Nanobody edits at an interleukin-1 surface

The target is interleukin-1, a cytokine of the immune system, from the fruit bats of Pteropodinae. The site combines strands, a short helical stretch and neighbouring loops. All structures and outcomes here are model predictions, and none has been measured.

Target sequence: MATTQSMSKPGLYRIRDPLQMVWVLQGNALVAVPANSNVKPVTMCSVPCQHMTSGENSHIYLGVESGGLCLFCMDIQGQPTLQLKEKNIMELYKDPHVQNPFLFLRAMEGATSTFESVAYPSWFIATASVGGQPITLTKDRGRDYNTNFYFEPMGYSRPLRVLGQGQKMSSRTSV

Starting nanobody: DVQLVESGGGLVQPGGSLRLSCAASESNFSRFIMAWYRQGPGEQRELVAVIFTDGDTMYADSVKGRFTISRDNAKNMVYLLMSNLRPEDTAVYYCNRVLSDPWGQGTQVTVSS

Predicted starting complex, target first:
């Protein structure tokens, strides 16, 4: 990740949660569903915010590769909600100004990541314990909501190595 | 160091209309997501309308269909056209960048017969 980040294209990622849910796009929402052969999980994309430096954690923008969508947080419905907007994530990357509603703080917790809204501190991207629900924001980590995700690079050059059989995902080349 | 000056408020009868204006001093105005907020007596400030840098808009359910946010990037202006006003719309209205401090003085809208 750090080795490629004077970027012309976003990094690509697959998301899973500890209950083996994957994310799909249904209409204008991301929804967590059980993985199976009929489900096509979205490919997520991410770029760092060039104007924010964190020590142990990363400030990032998040998107969905298909449809050119970016995730953002807004409280126009009375509380912070996670929403999608048609927007090229590279426009956020190149923007000379930070766009806080689109910005997340990614923190590592073991093998997983959490994604805290920068615009709404203490609100995290979350999935409900029951499947088939939209991805949301919560302040109530770890009870009825999961906030920890496996956020695994796709198409990376190595751990950075070539796969002996099934390839390591493609390198960072598209999107 | 942005200064935001709201204007256009006043006393209006239910069912009436007002157009609020927001002048921004920042020459980079086109780079910001702008919003109108309002604060009624004894209430918390609430977000009522948002306009993104590409012109897309979002509205609180309580004003959807009655309020229209717009921007003029050449003049560094944001507008809120309010139609079919109700007594519940009585508030001080503020323009700001989304989730930004500081706030301007706002402009009072009073809807009363």

Numbering is sequential along each chain rather than following an antibody scheme. Edits are always to the binder, and each step is compared with the parent, the best design so far.

At the start, the binder's CDR2 covers target Phe72, Met74, Lys85 and Phe102. CDR1 lies against target His97, CDR3 reaches Met74, Ala119 and Tyr120, and framework Leu47 rests on target Met74 and Ile76.

Step 1. F52W/D56I scores far below the parent, with no reliable pose. In the parent's CDR2, Phe52 packs against target Phe72, Lys85 and Phe102, while Asp56 forms a salt bridge with Lys85. Tryptophan may crowd that spot, and isoleucine cannot pair with a charge.

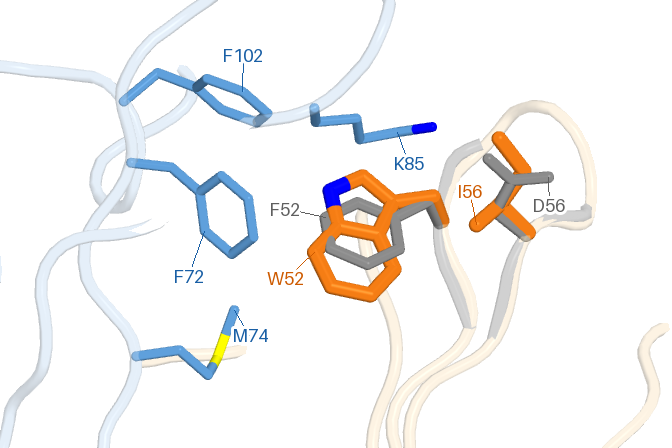
F52W/D56I laid onto the parent's pose near target Phe72, Lys85 and Phe102, with old side chains gray, new ones orange and target residues blue. Each close-up shows one of several predicted models, with close polar atoms joined by dashes; the discussion ignores those that don't recur across predictions.

Step 2. F32I/I33F comes out far behind in the prediction. In CDR1, Phe32 sits against target His97, and Ile33 only grazes Gln99, Pro101 and Phe102. The swap takes the ring away from the histidine and adds bulk next door, though the model gives no dependable pose to show which matters.

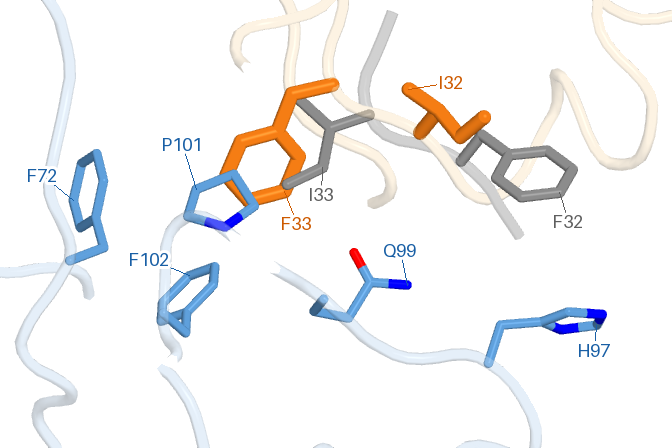
F32I/I33F near target His97, Pro101 and Phe102.

Step 3. F32Q/F52W is a much poorer predicted binder, and its placement is uncertain. Flexible, polar glutamine replaces the ring against target His97, while the larger tryptophan returns at the Phe72/Phe102 patch. Either could spoil the packing.

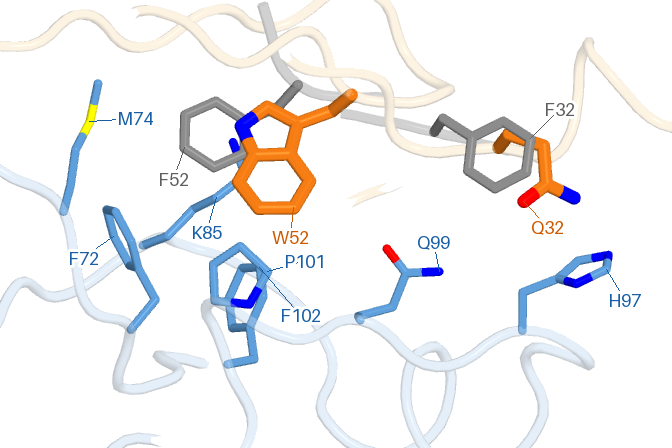
F32Q/F52W near target His97, Phe72 and Phe102.

Step 4. F52W/D54E is expected to hurt badly, leaving no settled pose. Glutamate keeps the charge that pairs binder Asp54 with target Lys85, but holds it farther out. Tryptophan at 52 has now accompanied different partners with the same result, which casts suspicion on it without isolating it.

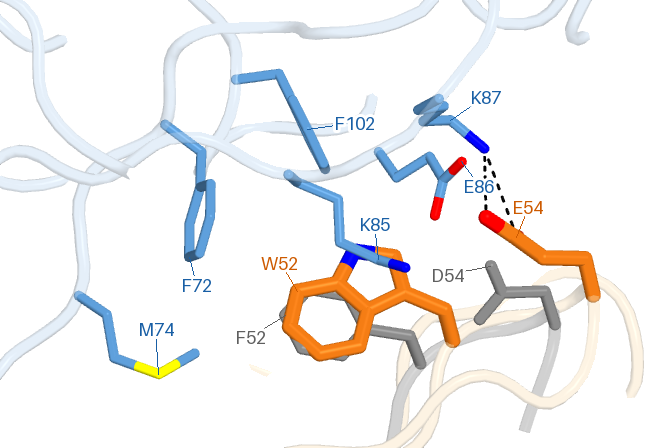
F52W/D54E near target Phe72, Lys85 and Phe102.

Step 5. I33K/D54E falls far below the parent in the prediction and cannot be placed with confidence. Lysine at 33 would bring a charge near nonpolar target Pro101 and Phe102, a plausible cost, and the longer acid at 54 may meet Lys85 less well.

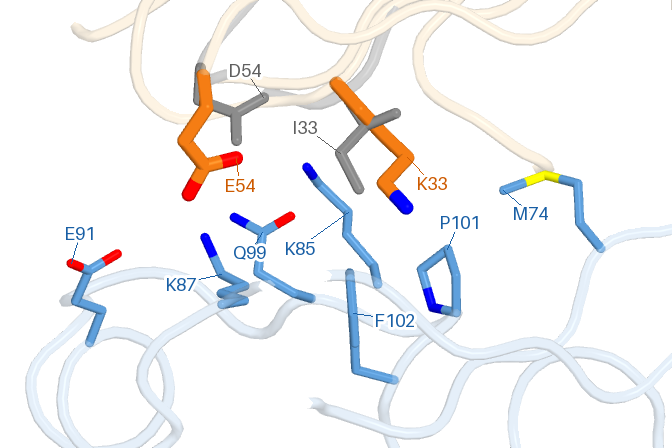
I33K/D54E laid onto the parent's pose near target Lys85, Pro101 and Phe102.

Step 6. F32Y/F52I also scores far lower, without a trustworthy pose. Tyrosine adds only a hydroxyl to the ring beside target His97. Isoleucine at 52 gives up the flat face against target Phe72 and Phe102, so that site may need a particular shape as well as hydrophobicity.

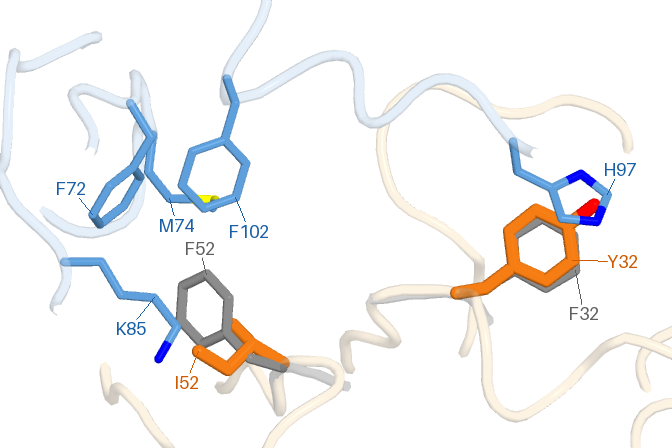
F32Y/F52I laid onto the parent's pose near target His97, Phe72 and Phe102.

Step 7. With V50Q/L99I, predicted binding is much poorer and no clear pose emerges. CDR2 Val50 packs on target Met74, a nonpolar neighbour with little to offer glutamine's amide. In CDR3, Leu99 lies against target Ala119 and Tyr120, where isoleucine's earlier branch could alter the fit.

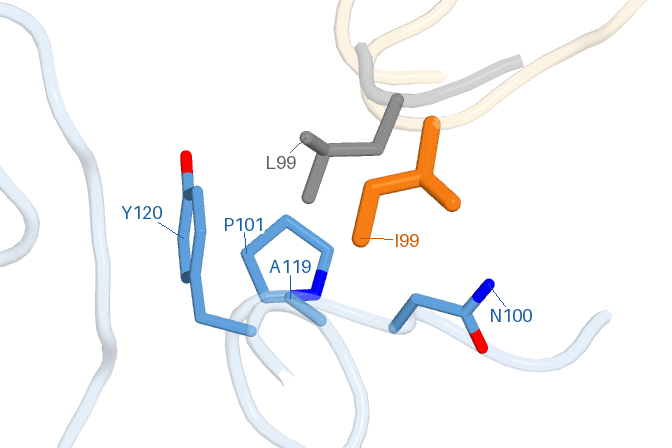
L99I laid onto the parent's pose near target Ala119 and Tyr120.

Step 8. V98E/L99F comes out ahead in the prediction and becomes the parent. The pose shifts. Binder position 98 moves from target Met74 to Pro101, while Phe99 trades leucine's packing on Ala119 and Tyr120 for Phe72, Met74 and Pro101, with a backbone hydrogen bond to Tyr120. A broad ring plausibly suits this nonpolar patch, although the edits arrive together.

In the framework, Tyr37 now packs on target Asp75 and hydrogen-bonds to its backbone, and Leu47 bonds backbone to backbone with target Ile76. Binder Val50 loses its packing on Met74, as does Met58 on Ile76.

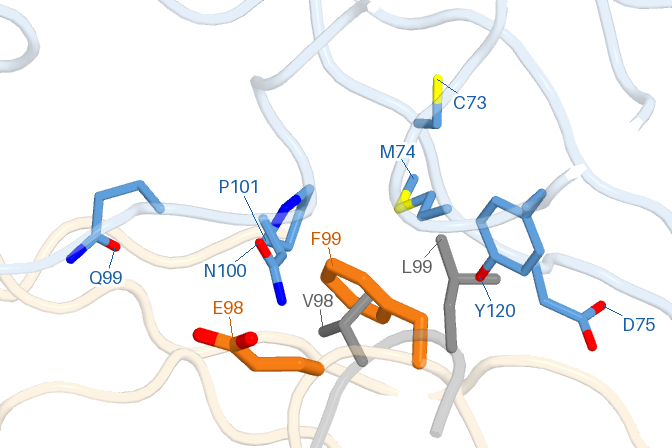
V98E/L99F, with the old binder laid onto the new pose, near target Met74, Pro101 and Tyr120.

Step 9. I33L/D54Y scores far below the new parent and yields no reliable pose. Binder Ile33 now packs on target Pro101, and Asp54 forms salt bridges with target Lys85 and Lys87. Tyrosine removes that charge pairing, while leucine reshapes the contact with the proline.

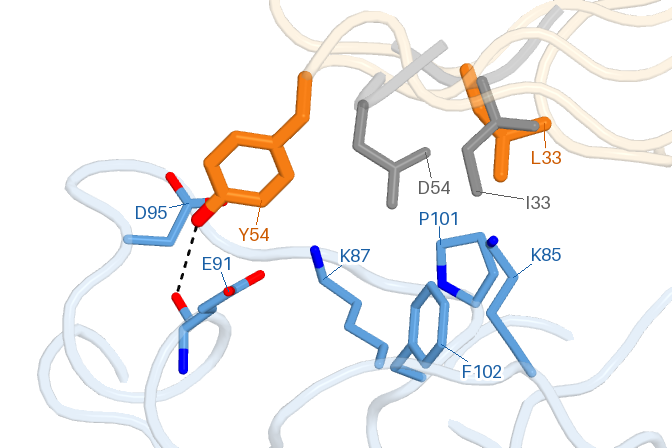
I33L/D54Y near target Lys85, Lys87 and Pro101.

Step 10. R31K/T53L is expected to hurt a great deal. In CDR1, Arg31 hydrogen-bonds to target His97 and the backbone of target Val98, whereas lysine keeps only the packing on His97. In CDR2, Leu53 packs on target Gln99, which threonine hardly reached. Binder Ile33 gains target Phe102, but Leu47 loses its backbone bond and packing with Ile76. The added packing seems not to repay these losses.

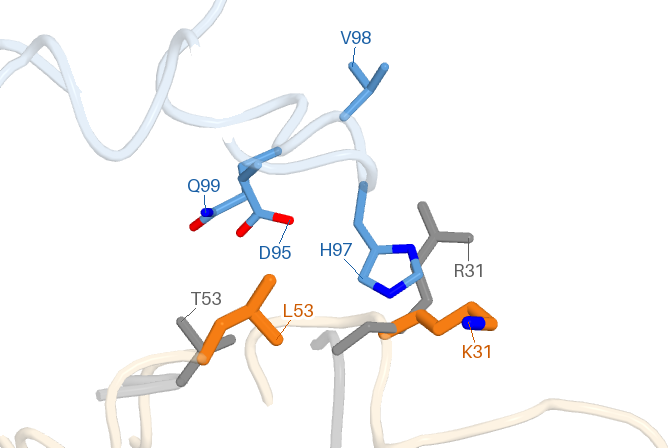
R31K/T53L near target His97, Val98 and Gln99.

Step 11. T53D/D56L lands far behind in the prediction. Binder Asp53 sits close to target Asp95, where like charges should repel, and Leu56 packs on target Lys85 without the salt bridge. Binder Arg31 gains a salt bridge to Asp95 but drops its hydrogen bond to His97, and Leu47 again lets go of target Ile76.

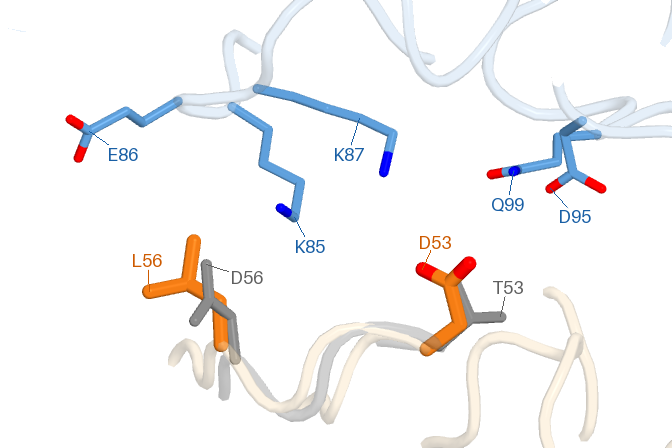
T53D/D56L near target Lys85 and Asp95.

Step 12. F52Y/D54E is a far poorer predicted binder, with no dependable pose. Both edits are conservative: a hydroxyl added near target Phe72 and Phe102, and a longer acid facing Lys85 and Lys87. This part of CDR2 may have little geometric slack.

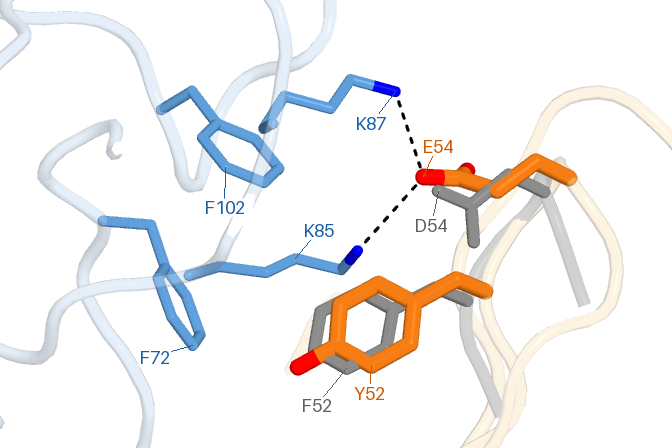
F52Y/D54E near target Phe72, Lys85, Lys87 and Phe102.

Step 13. S30R/E98F scores much lower, and the model cannot place it reliably. CDR1 Ser30 has no consistent target contact, and binder Glu98 packs on target Pro101. A rigid ring at 98 might be too bulky, but the contacts do not explain the result.

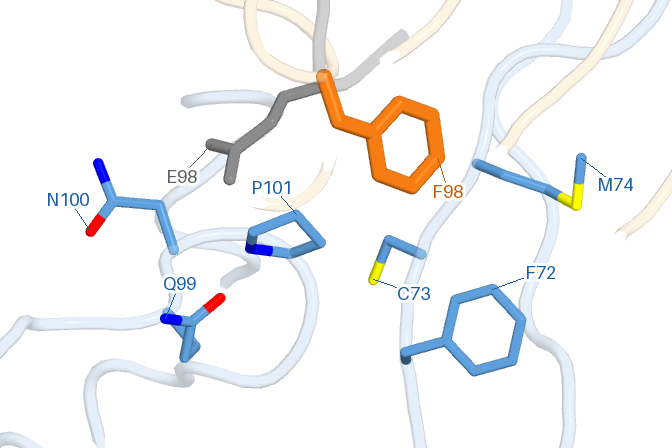
E98F near target Gln99, Asn100 and Pro101.

Step 14. R31P/T53N comes out far behind the parent in the prediction. Binder Pro31 still packs on target His97 and makes a backbone hydrogen bond to Gln99, but lacks arginine's bonds to His97 and Val98. Binder Asn53 merely brushes target Lys87, Asp95 and Gln99. As in step 10, Ile33 gains target Phe102 while Leu47 loses Ile76, so the cost may extend beyond the edited loops.

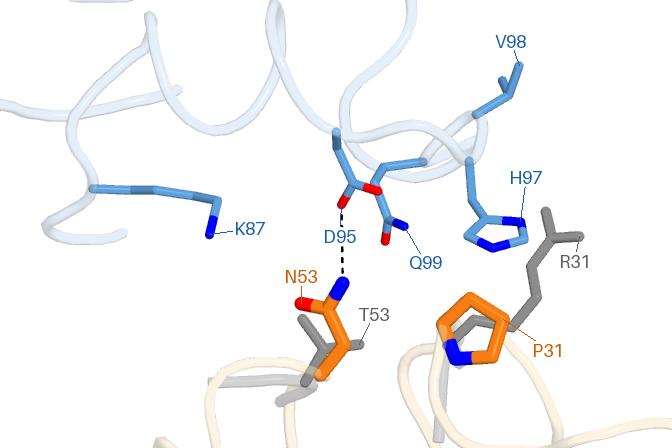
R31P/T53N near target Asp95, His97 and Gln99.

Step 15. V50I/F99Y is expected to hurt severely and gives no settled pose. Binder Val50 now only skims target Met74, while Phe99 lies against Phe72, Met74 and Pro101. A hydroxyl may lack a partner in that nonpolar patch, or the larger isoleucine may crowd it.

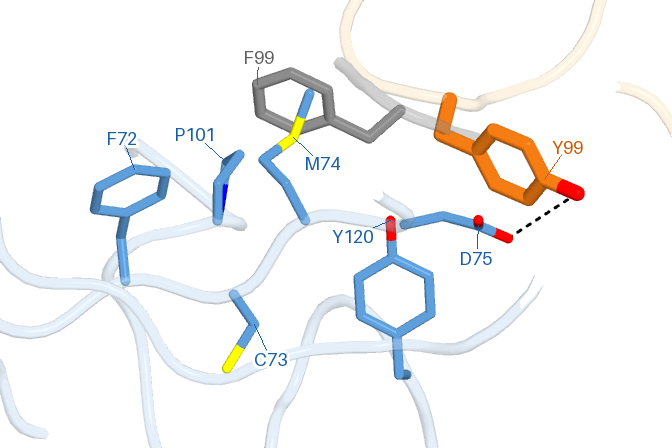
F99Y near target Phe72, Met74 and Pro101.

Step 16. M58I/E98N scores above the parent and is carried forward. In CDR2, Ile58 packs on target Phe72 and Met74, which methionine only grazed. Binder Asn98 gives up glutamate's contact with Pro101, packs on target Gln99 and Asn100, and hydrogen-bonds to the backbone of target Val98 and Asn100. A short amide suits exposed backbone and a branched hydrocarbon suits the nonpolar strand, so either may contribute.

Elsewhere, binder Phe32 packs on target His97, Ile33 reaches Phe102, and Leu47 makes a backbone hydrogen bond to Asp75. Binder Tyr37 loses Asp75, and Arg31 loses its hydrogen bond to His97, so those contacts appear dispensable.

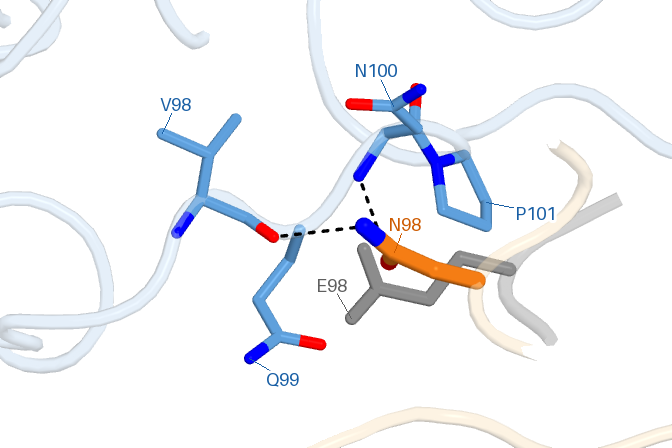
E98N, with the old binder laid onto the new pose, near target Val98, Gln99 and Asn100.

The best design combines steps 8 and 16 to carry M58I/V98N/L99F. It is a far better predicted binder than the start, and its interface is modelled with confidence.

Final nanobody: DVQLVESGGGLVQPGGSLRLSCAASESNFSRFIMAWYRQGPGEQRELVAVIFTDGDTIYADSVKGRFTISRDNAKNMVYLLMSNLRPEDTAVYYCNRNFSDPWGQGTQVTVSS

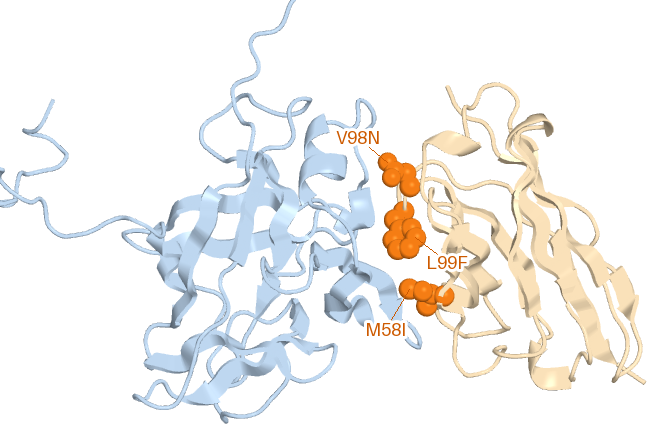
The final complex, with the target pale blue, the binder pale orange and side chains that differ from the start as orange spheres.

The predictions favor covering the target's nonpolar patch of Phe72, Met74, Pro101 and Phe102 with phenylalanines at binder 52 and 99 and aliphatic side chains at 33, 47 and 58. Around it, they favor aspartates at 54 and 56 for target Lys85, Arg31 and Phe32 against target His97, and a short amide at 98 for the backbone of target Val98 and Asn100.

They disfavor designs that resize or add a hydroxyl to the ring at 52, lengthen or remove the acids facing Lys85, put lysine at 33, or bring an acid close to target Asp95. Since every edit came with a partner, these preferences are inferred from combinations.